Mutating a nanobody against an iclR-type helix-turn-helix protein

The target, an HTH iclR-type domain-containing protein from Bacillota (possibly one domain of it): MRMQTLSASSIRYLITMHSLSGERGMRCVDIARALHVTKPSVYRMMEALSDKALVQKEKYGMVFLTENGRELAVRYSAYYEIIFRFLCREFALPPEDAGNAVFALLAGISDERIGSMCEIMRDMS

The starting nanobody: QVQLQESGGGLEQAGDSLRLSCAASGLTDSILNMGWFRQAPGKEREFVAYINLMLGIIYYTNSVKGRFTISRDNAKNTVYLQMNSLKPEDTAVYYCARGKGLSLIIREENYEYWGQGTQVTVSS

Predicted complex (target, then binder):
């Protein structure tokens, strides 16, 4: 079975959905508002993430993170926070640039290497 | 030590506007993940609005969507809540808070630092 990499956009959606999660899940319109994207863009991403078994669509435009989706979202949220804070602290990057750089790293480097980088960054703090 | 100080509360008429401020000090970075909560007399504290600079997201509870706007000024380490079209139901003590991380932004237990609150009263 081939490991699948996630796009920067997918990772942003997973982290955002984890942040918004409640007992009843979340509405696609709430995701669109949170990310400042269109509803059609959210629907396309929900299809893509559902195809990867990371989200589950429900009635009335509700979506949930699956168990696997939640696990990934928690992990990427931790990586994101570590790397974002490191870039802002050590390189004085503006928050917008730091965020874009973190998503590029998360999408462009294997999960194993990101984990190793985060251990190093945490030790330097 | 991180300290949060709300200001700008007061007595307003229904339909008026008011801007609350939350000045932060002692943060190692800028105001990265901040929320506003409110507590009406005899009720539990409830989520109002959230801004996260790390993710670039803004989120509101349904009852304030379209009327309230959360914003920030990085140079002043200050978060604002612009409250337009005020209703008597908006009467409450408003608190700003700093989130622990990126999870479950509507739950107050996920916030680690809180201001002392500012009273907003809206009369009909």
């Amino acid at each position: 079975m081939r490991m699948q990499t996630l796009s920067a956009s997918s990772i942003r959606y997973l982290i955002t959905m984890h942040s918004l999660s409640g007992e009843r899940g979340m509405r696609c319109v709430d995701i669109a508002r949170a990310l400042h994207v269109t509803k059609p863009s959210v629907y396309r991403m929900m299809e893509a993430l559902s195809d990867k078994a990371l989200v589950q669509k429900e009635k009335y435009g509700m979506v949930f993170l699956t168990e696997n989706g939640r696990e990934l979202a928690v992990r990427y949220s931790a990586y994101y926070e570590i790397i974002f804070r490191f870039l802002c602290r050590e390189f004085a990057l503006p928050p917008e640039d730091a965020g874009n750089a973190v998503f590029a790293l998360l999408a462009g480097i294997s999960d194993e290497r990101i984990g190793s980088m985060c251990e190093i960054m945490r030790d330097m703090s | 030590q991180v300290q949060l100080q709300e200001s700008g509360g007061g007595l307003e008429q229904a339909g008026d506007s008011l801007r609350l401020s939350c000045a932060a000090s002692g943060l190692t970075d800028s105001i990265l993940n901040m929320g506003w909560f409110r507590q009406a007399p005899g009720k539990e504290r409830e989520f109002v609005a959230y801004i996260n600079l790390m993710l670039g997201i803004i989120y509101y509870t349904n009852s304030v969507k379209g009327r309230f706007t959360i914003s920030r000024d990085n140079a002043k380490n200050t978060v604002y809540l612009q409250m337009n079209s005020l209703k008597p139901e908006d009467t409450a003590v408003y608190y700003c808070a700093r989130g622990k991380g990126l999870s479950l932004i509507i739950r107050e237990e996920n916030y680690e630092y809180w201001g002392q609150g500012t009273q907003v009263t809206v009369s009909s």

Residues are numbered sequentially along each chain, without an antibody numbering scheme. The site is mostly helical, taking in target residues R12 to S21, D30 to H36 and S77 to R85. The nanobody's CDR2 lies against target I15, T16, L20, Y80 and F84, while CDR3 hydrogen-bonds to target S19 and CDR1 reaches F84 and R85. All structures and binding effects here are model predictions, so experiments might show something different.

Every mutation is in the nanobody, and each round is built on and compared with the best design so far.

1. Q: What does Y59T do in CDR2? A: The calculation has no real preference, so the starting design stays. Tyrosine lies against target L20 and D30, whereas the smaller threonine reaches only L20. Binder L55 also loses its backbone hydrogen bond to target R12. Neither lost contact seems essential here.

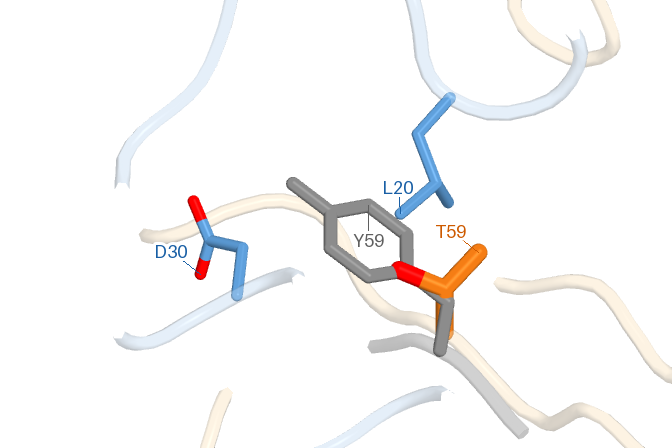
Y59T near target L20 and D30, with the old side chain in gray, the new one in orange and target residues in blue. Only one of the repeated predictions is pictured each time, with dashes for its possible hydrogen bonds; the discussion ignores those that don't recur across predictions.

2. Q: How does G101E fare in CDR3? A: It is disfavored by the calculation and dropped. Glycine only grazes target E81, and with glutamate the model cannot place the nanobody reliably. Repulsion between the acids is a possible cause, as is the loss of glycine's backbone freedom.

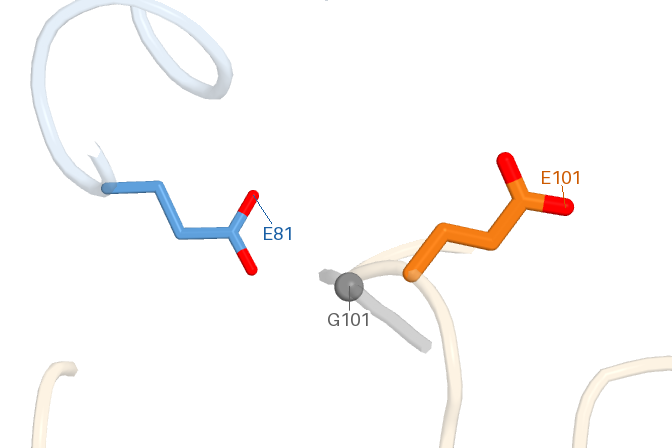
G101E beside target E81.

3. Q: And S30V, in CDR1? A: By the model, binding is about as likely as before, and serine stays. Serine just brushes target P95, and valine finds no lasting contact. At the rim of the interface, a small hydrophobic side chain apparently has little to gain.

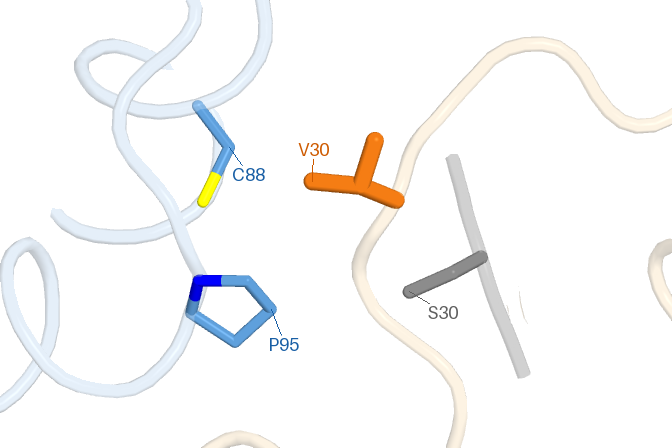
S30V with target C88 and P95.

4. Q: What comes of I57V in CDR2? A: The calculation favors it, making this the best design so far. Isoleucine touches target T16 and A34, while valine, a carbon shorter, keeps only T16. Elsewhere, binder I105 gains contact with target L20 and binder Y59 leaves target D30. The trimmed side chain may let the loops settle more comfortably.

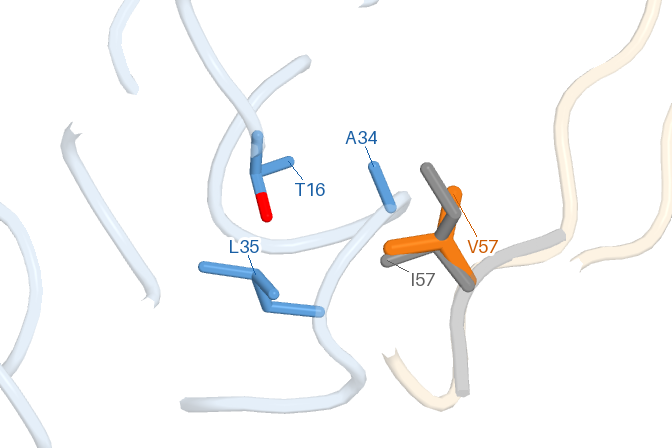
I57V among target T16, A34 and L35.

5. Q: What happens with R98Y+L104T in CDR3? A: The pair is strongly disfavored by the calculation and is discarded. Binder R98 sits near the like-charged target R85, and binder L104 makes a backbone-to-backbone hydrogen bond with target S19. The variant has no dependable docking arrangement. Removing a repulsion sounds helpful, but either mutation could have disturbed the loop, and this round cannot say which.

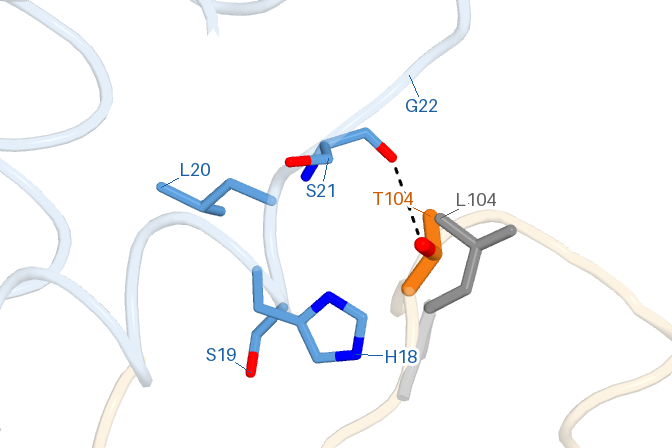
L104T beside the target stretch from H18 to G22.

6. Q: Where does I105V in CDR3 lead? A: The nanobody is more likely to bind, by the model, and valine is carried forward. It keeps the backbone hydrogen bond with target S19 but gives up isoleucine's contact with target L20. Binder L102 gains a backbone hydrogen bond to target E81, which suggests that the loop seats a little differently.

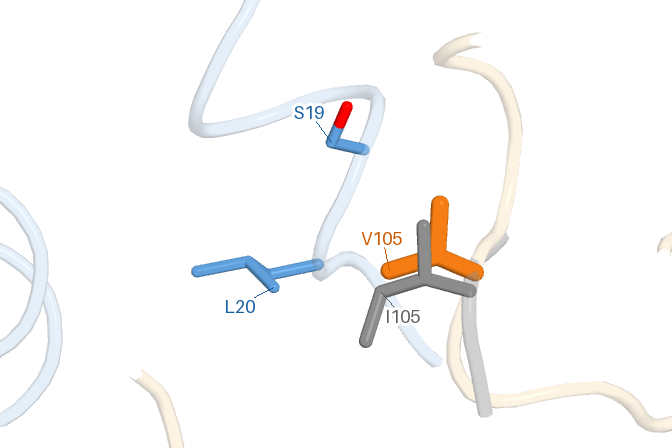
I105V next to target S19 and L20.

7. Q: How about V105I+I106L in CDR3? A: This pair is favored by the calculation and becomes the best design so far. Restored I105 touches target L20 again and keeps its bond with S19. At binder position 106, isoleucine only skims target S19, L20 and G22, whereas leucine rests against L20. Binder M54 also gains target E81. The variant differs from the round 4 design only by I106L, so leucine earns credit, probably because its branching suits the hydrophobic L20.

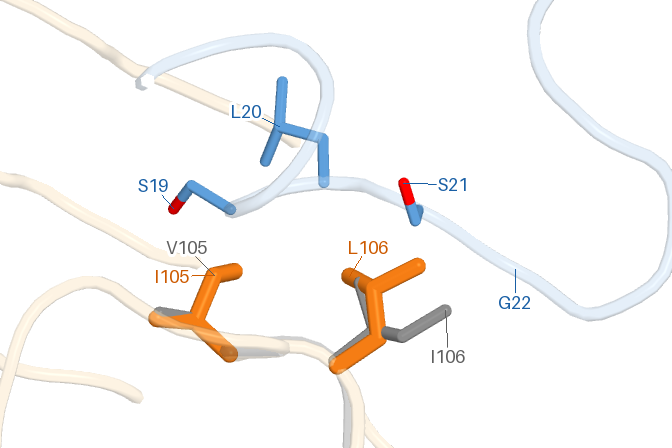
V105I+I106L with target S19, L20, S21 and G22.

8. Q: What follows from Y50W+S103M, in CDR2 and CDR3? A: Binding is less likely, by the model, so neither is kept. Tyrosine hardly reaches target S19, while tryptophan presses on S19 and L20. Methionine retains serine's contact with target H18 and adds V74, but cannot make its hydrogen bond to H18. Binder M54 loses target E81. The extra hydrophobic contact may not repay the lost bond, though the mutations' effects cannot be separated.

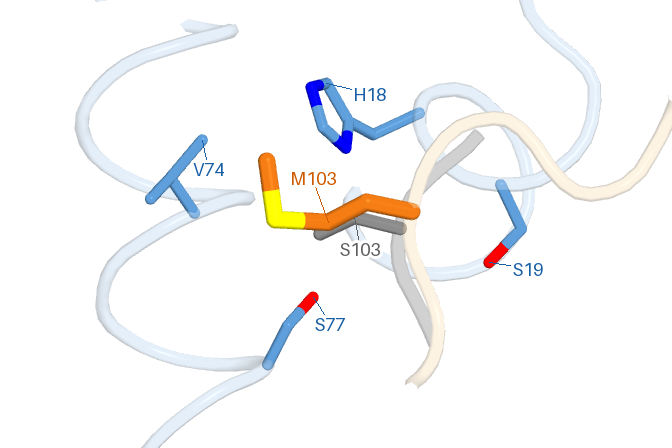
S103M among target H18, S19, V74 and S77.

9. Q: What does the model make of L55F+I105V, in CDR2 and CDR3? A: The calculation favors the combination, and both are carried forward. Phenylalanine keeps leucine's contacts with target I15, Y80 and F103, and adds both contact with R12 and a backbone hydrogen bond to it. V105 trades target L20 for S19 contact while keeping its backbone bond, and binder M54 loses target E81. A ring plausibly suits this partly aromatic patch, but I105V was favored alone in round 6, so the gain cannot be assigned to L55F.

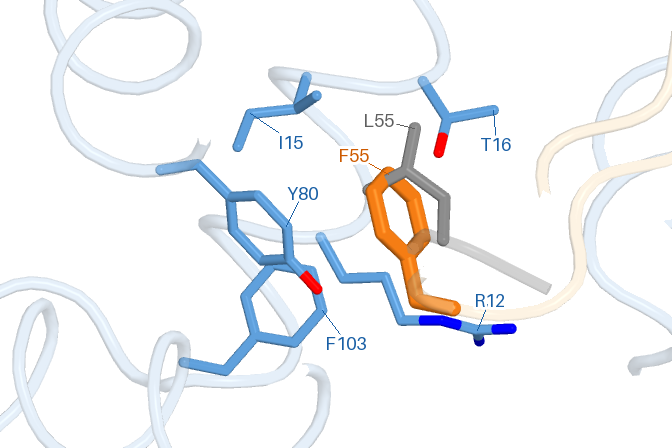
L55F with target R12, I15, T16, Y80 and F103.

10. Q: What is the effect of G101Y in CDR3? A: By the model, the nanobody is far less likely to bind, and glycine stays. Where glycine lightly met target E81, tyrosine makes no persistent contact. Binder F55, L102 and S103 lose their packing against target R12, I15 and H18, respectively. Since acidic and aromatic replacements both fare worse, the loop probably needs glycine's small size or flexibility.

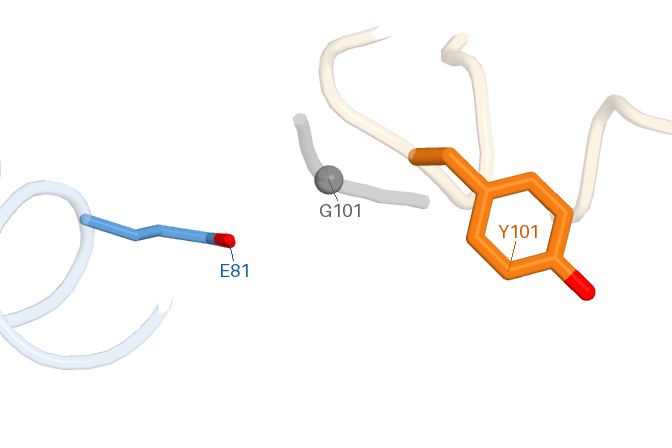
G101Y near target E81.

11. Q: How does Y59W turn out in CDR2? A: The calculation strongly disfavors it, and it is set aside. Tyrosine now touches only target L20, while tryptophan also reaches D30, R33 and A34. Binder L53 gains target P95, but binder V57 loses target T16, and framework K65 loses its salt bridge with target D30 along with its like-charge approach to R27. The larger ring seems to displace its neighbors.

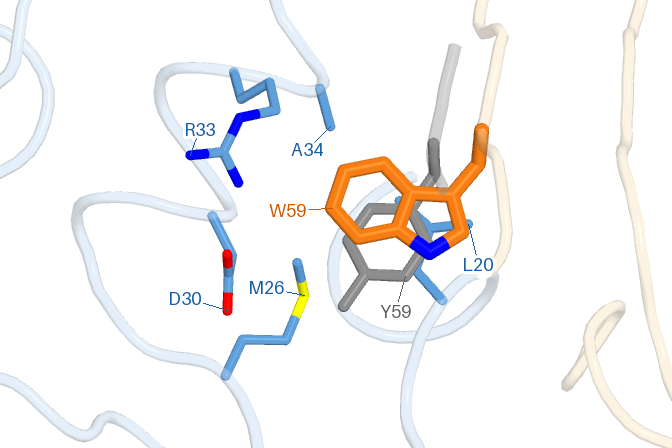
Y59W among target L20, M26, D30, R33 and A34.

12. Q: And Y59F, at the same position? A: It is neither favored nor disfavored by the calculation, so tyrosine remains. Phenylalanine keeps the contact with target L20 and adds D30. The hydroxyl appears dispensable: with threonine also tolerated earlier, this position seems permissive until the side chain grows to tryptophan's size.

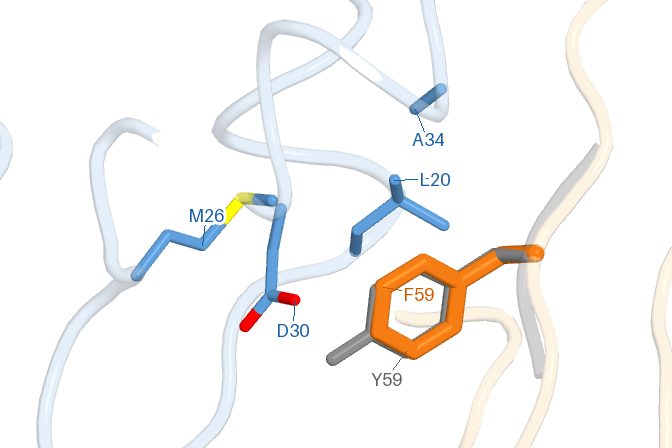
Y59F with target L20, M26, D30 and A34.

13. Q: What does L32V bring to CDR1? A: The variant is much less likely to bind, by the model, and is dropped. Leucine no longer has a consistent target contact in the best design so far, whereas valine touches target F84. The contacts do not explain the result; leucine may help shape the nanobody's own loops.

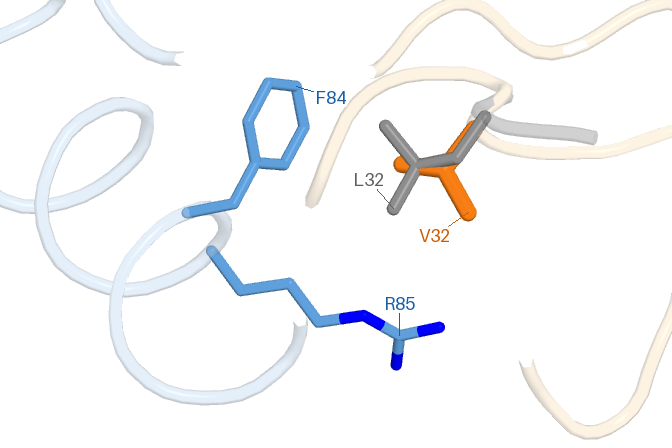
L32V beside target F84 and R85.

14. Q: What happens with S103L in CDR3? A: It is heavily disfavored by the calculation, so serine is retained. Serine nestles against target H18 and hydrogen-bonds to it; with leucine, the model finds no trustworthy placement for the nanobody. Leucine is bulkier and has no hydroxyl. Together with round 8, this suggests that the spot suits a small polar residue.

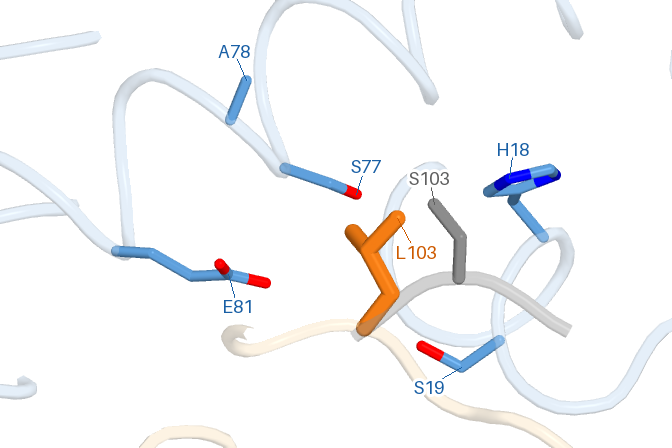
S103L laid onto the earlier design's pose, with target H18, S19, S77, A78 and E81.

15. Q: How does S30K+V105K fare, in CDR1 and CDR3? A: The model makes binding far less likely, and both are discarded. Binder S30 only brushes target P95, while V105 sits against target S19 and bonds to its backbone. With the lysines, the predicted arrangement becomes uncertain. A long charged side chain at the closely fitted position 105 is a plausible culprit, but neither lysine is tested alone.

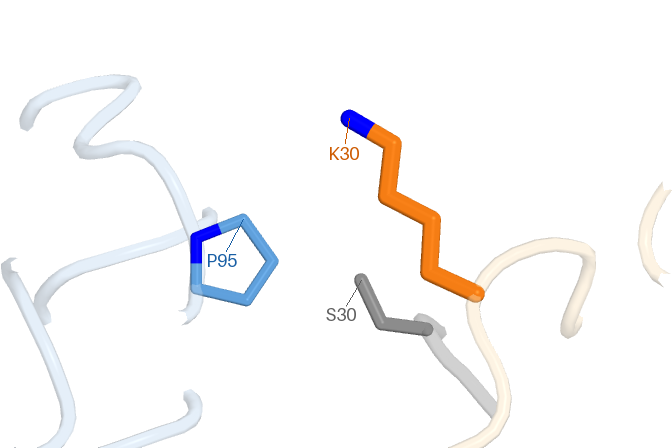
S30K laid onto the earlier design's pose, near target P95.

16. Q: What comes of L102H in CDR3? A: The calculation disfavors it by a wide margin, and leucine stays. Leucine lies among target I15, S77, Y80 and E81, with backbone hydrogen bonds to S19 and E81. Histidine keeps the S19 bond and both touches and hydrogen-bonds to E81, but loses I15, S77 and Y80. Binder F55 loses packing with target R12 and F103, and binder L104 with target H18. New contacts from binder M54 to target E81, and a salt bridge from binder R107 to target E23, apparently cannot replace the hydrophobic fit.

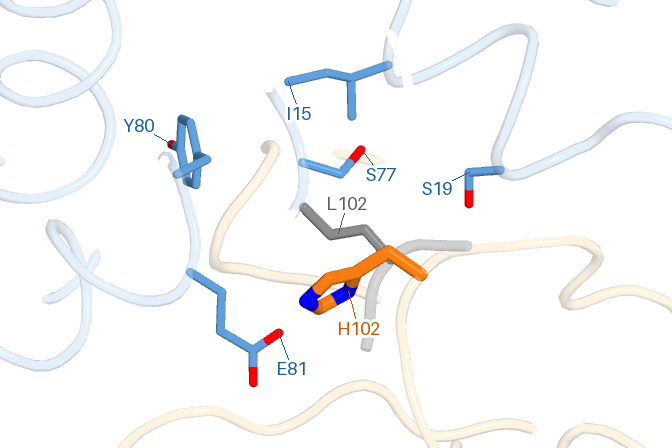
L102H among target I15, S19, S77, Y80 and E81.

The overall best is the round 9 design, carrying L55F+I57V+I105V+I106L. Its interface is confidently predicted, and by the model it is far more likely to bind than the starting nanobody.

Its sequence: QVQLQESGGGLEQAGDSLRLSCAASGLTDSILNMGWFRQAPGKEREFVAYINLMFGVIYYTNSVKGRFTISRDNAKNTVYLQMNSLKPEDTAVYYCARGKGLSLVLREENYEYWGQGTQVTVSS

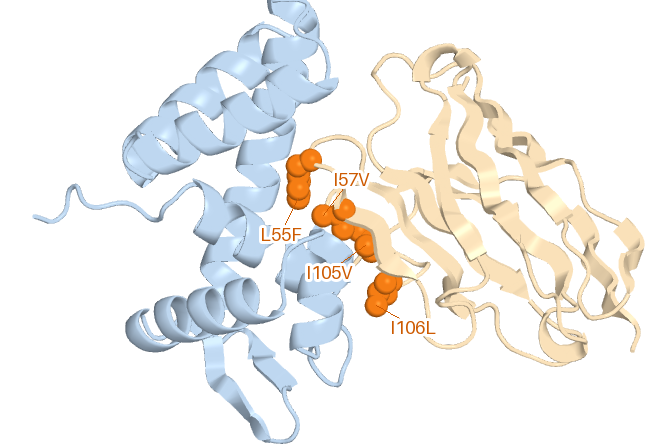
The whole final complex, with the target in pale blue, the binder in pale orange and side chains that differ from the start as orange spheres.

For this target, the predictions favor hydrophobic side chains around its I15, Y80, F84 and F103, supplied by binder M54, F55 and especially L102. They favor a CDR3 that hydrogen-bonds to target S19 through the backbone of binder residues 102, 104 and 105, with glycine at 101, a small polar serine at 103 facing target H18, and leucine at 106 against target L20. Compact valines suit binder positions 57 and 105, although isoleucine also serves at 105. Binder position 59 accepts tyrosine, phenylalanine or threonine beside target L20, and the best design also has a backbone bond from binder I58 to target A34 and a salt bridge from binder K65 to target D30.

The predictions argue against tryptophan at binder position 59, glutamate or tyrosine at 101, histidine at 102, a large hydrophobic residue at 103, and shortening L32 to valine. They also disfavor R98Y+L104T and S30K+V105K as pairs. Added contacts alone are a poor guide: the favored designs preserve the fit of CDR2 and CDR3 through modest changes in hydrophobic shape.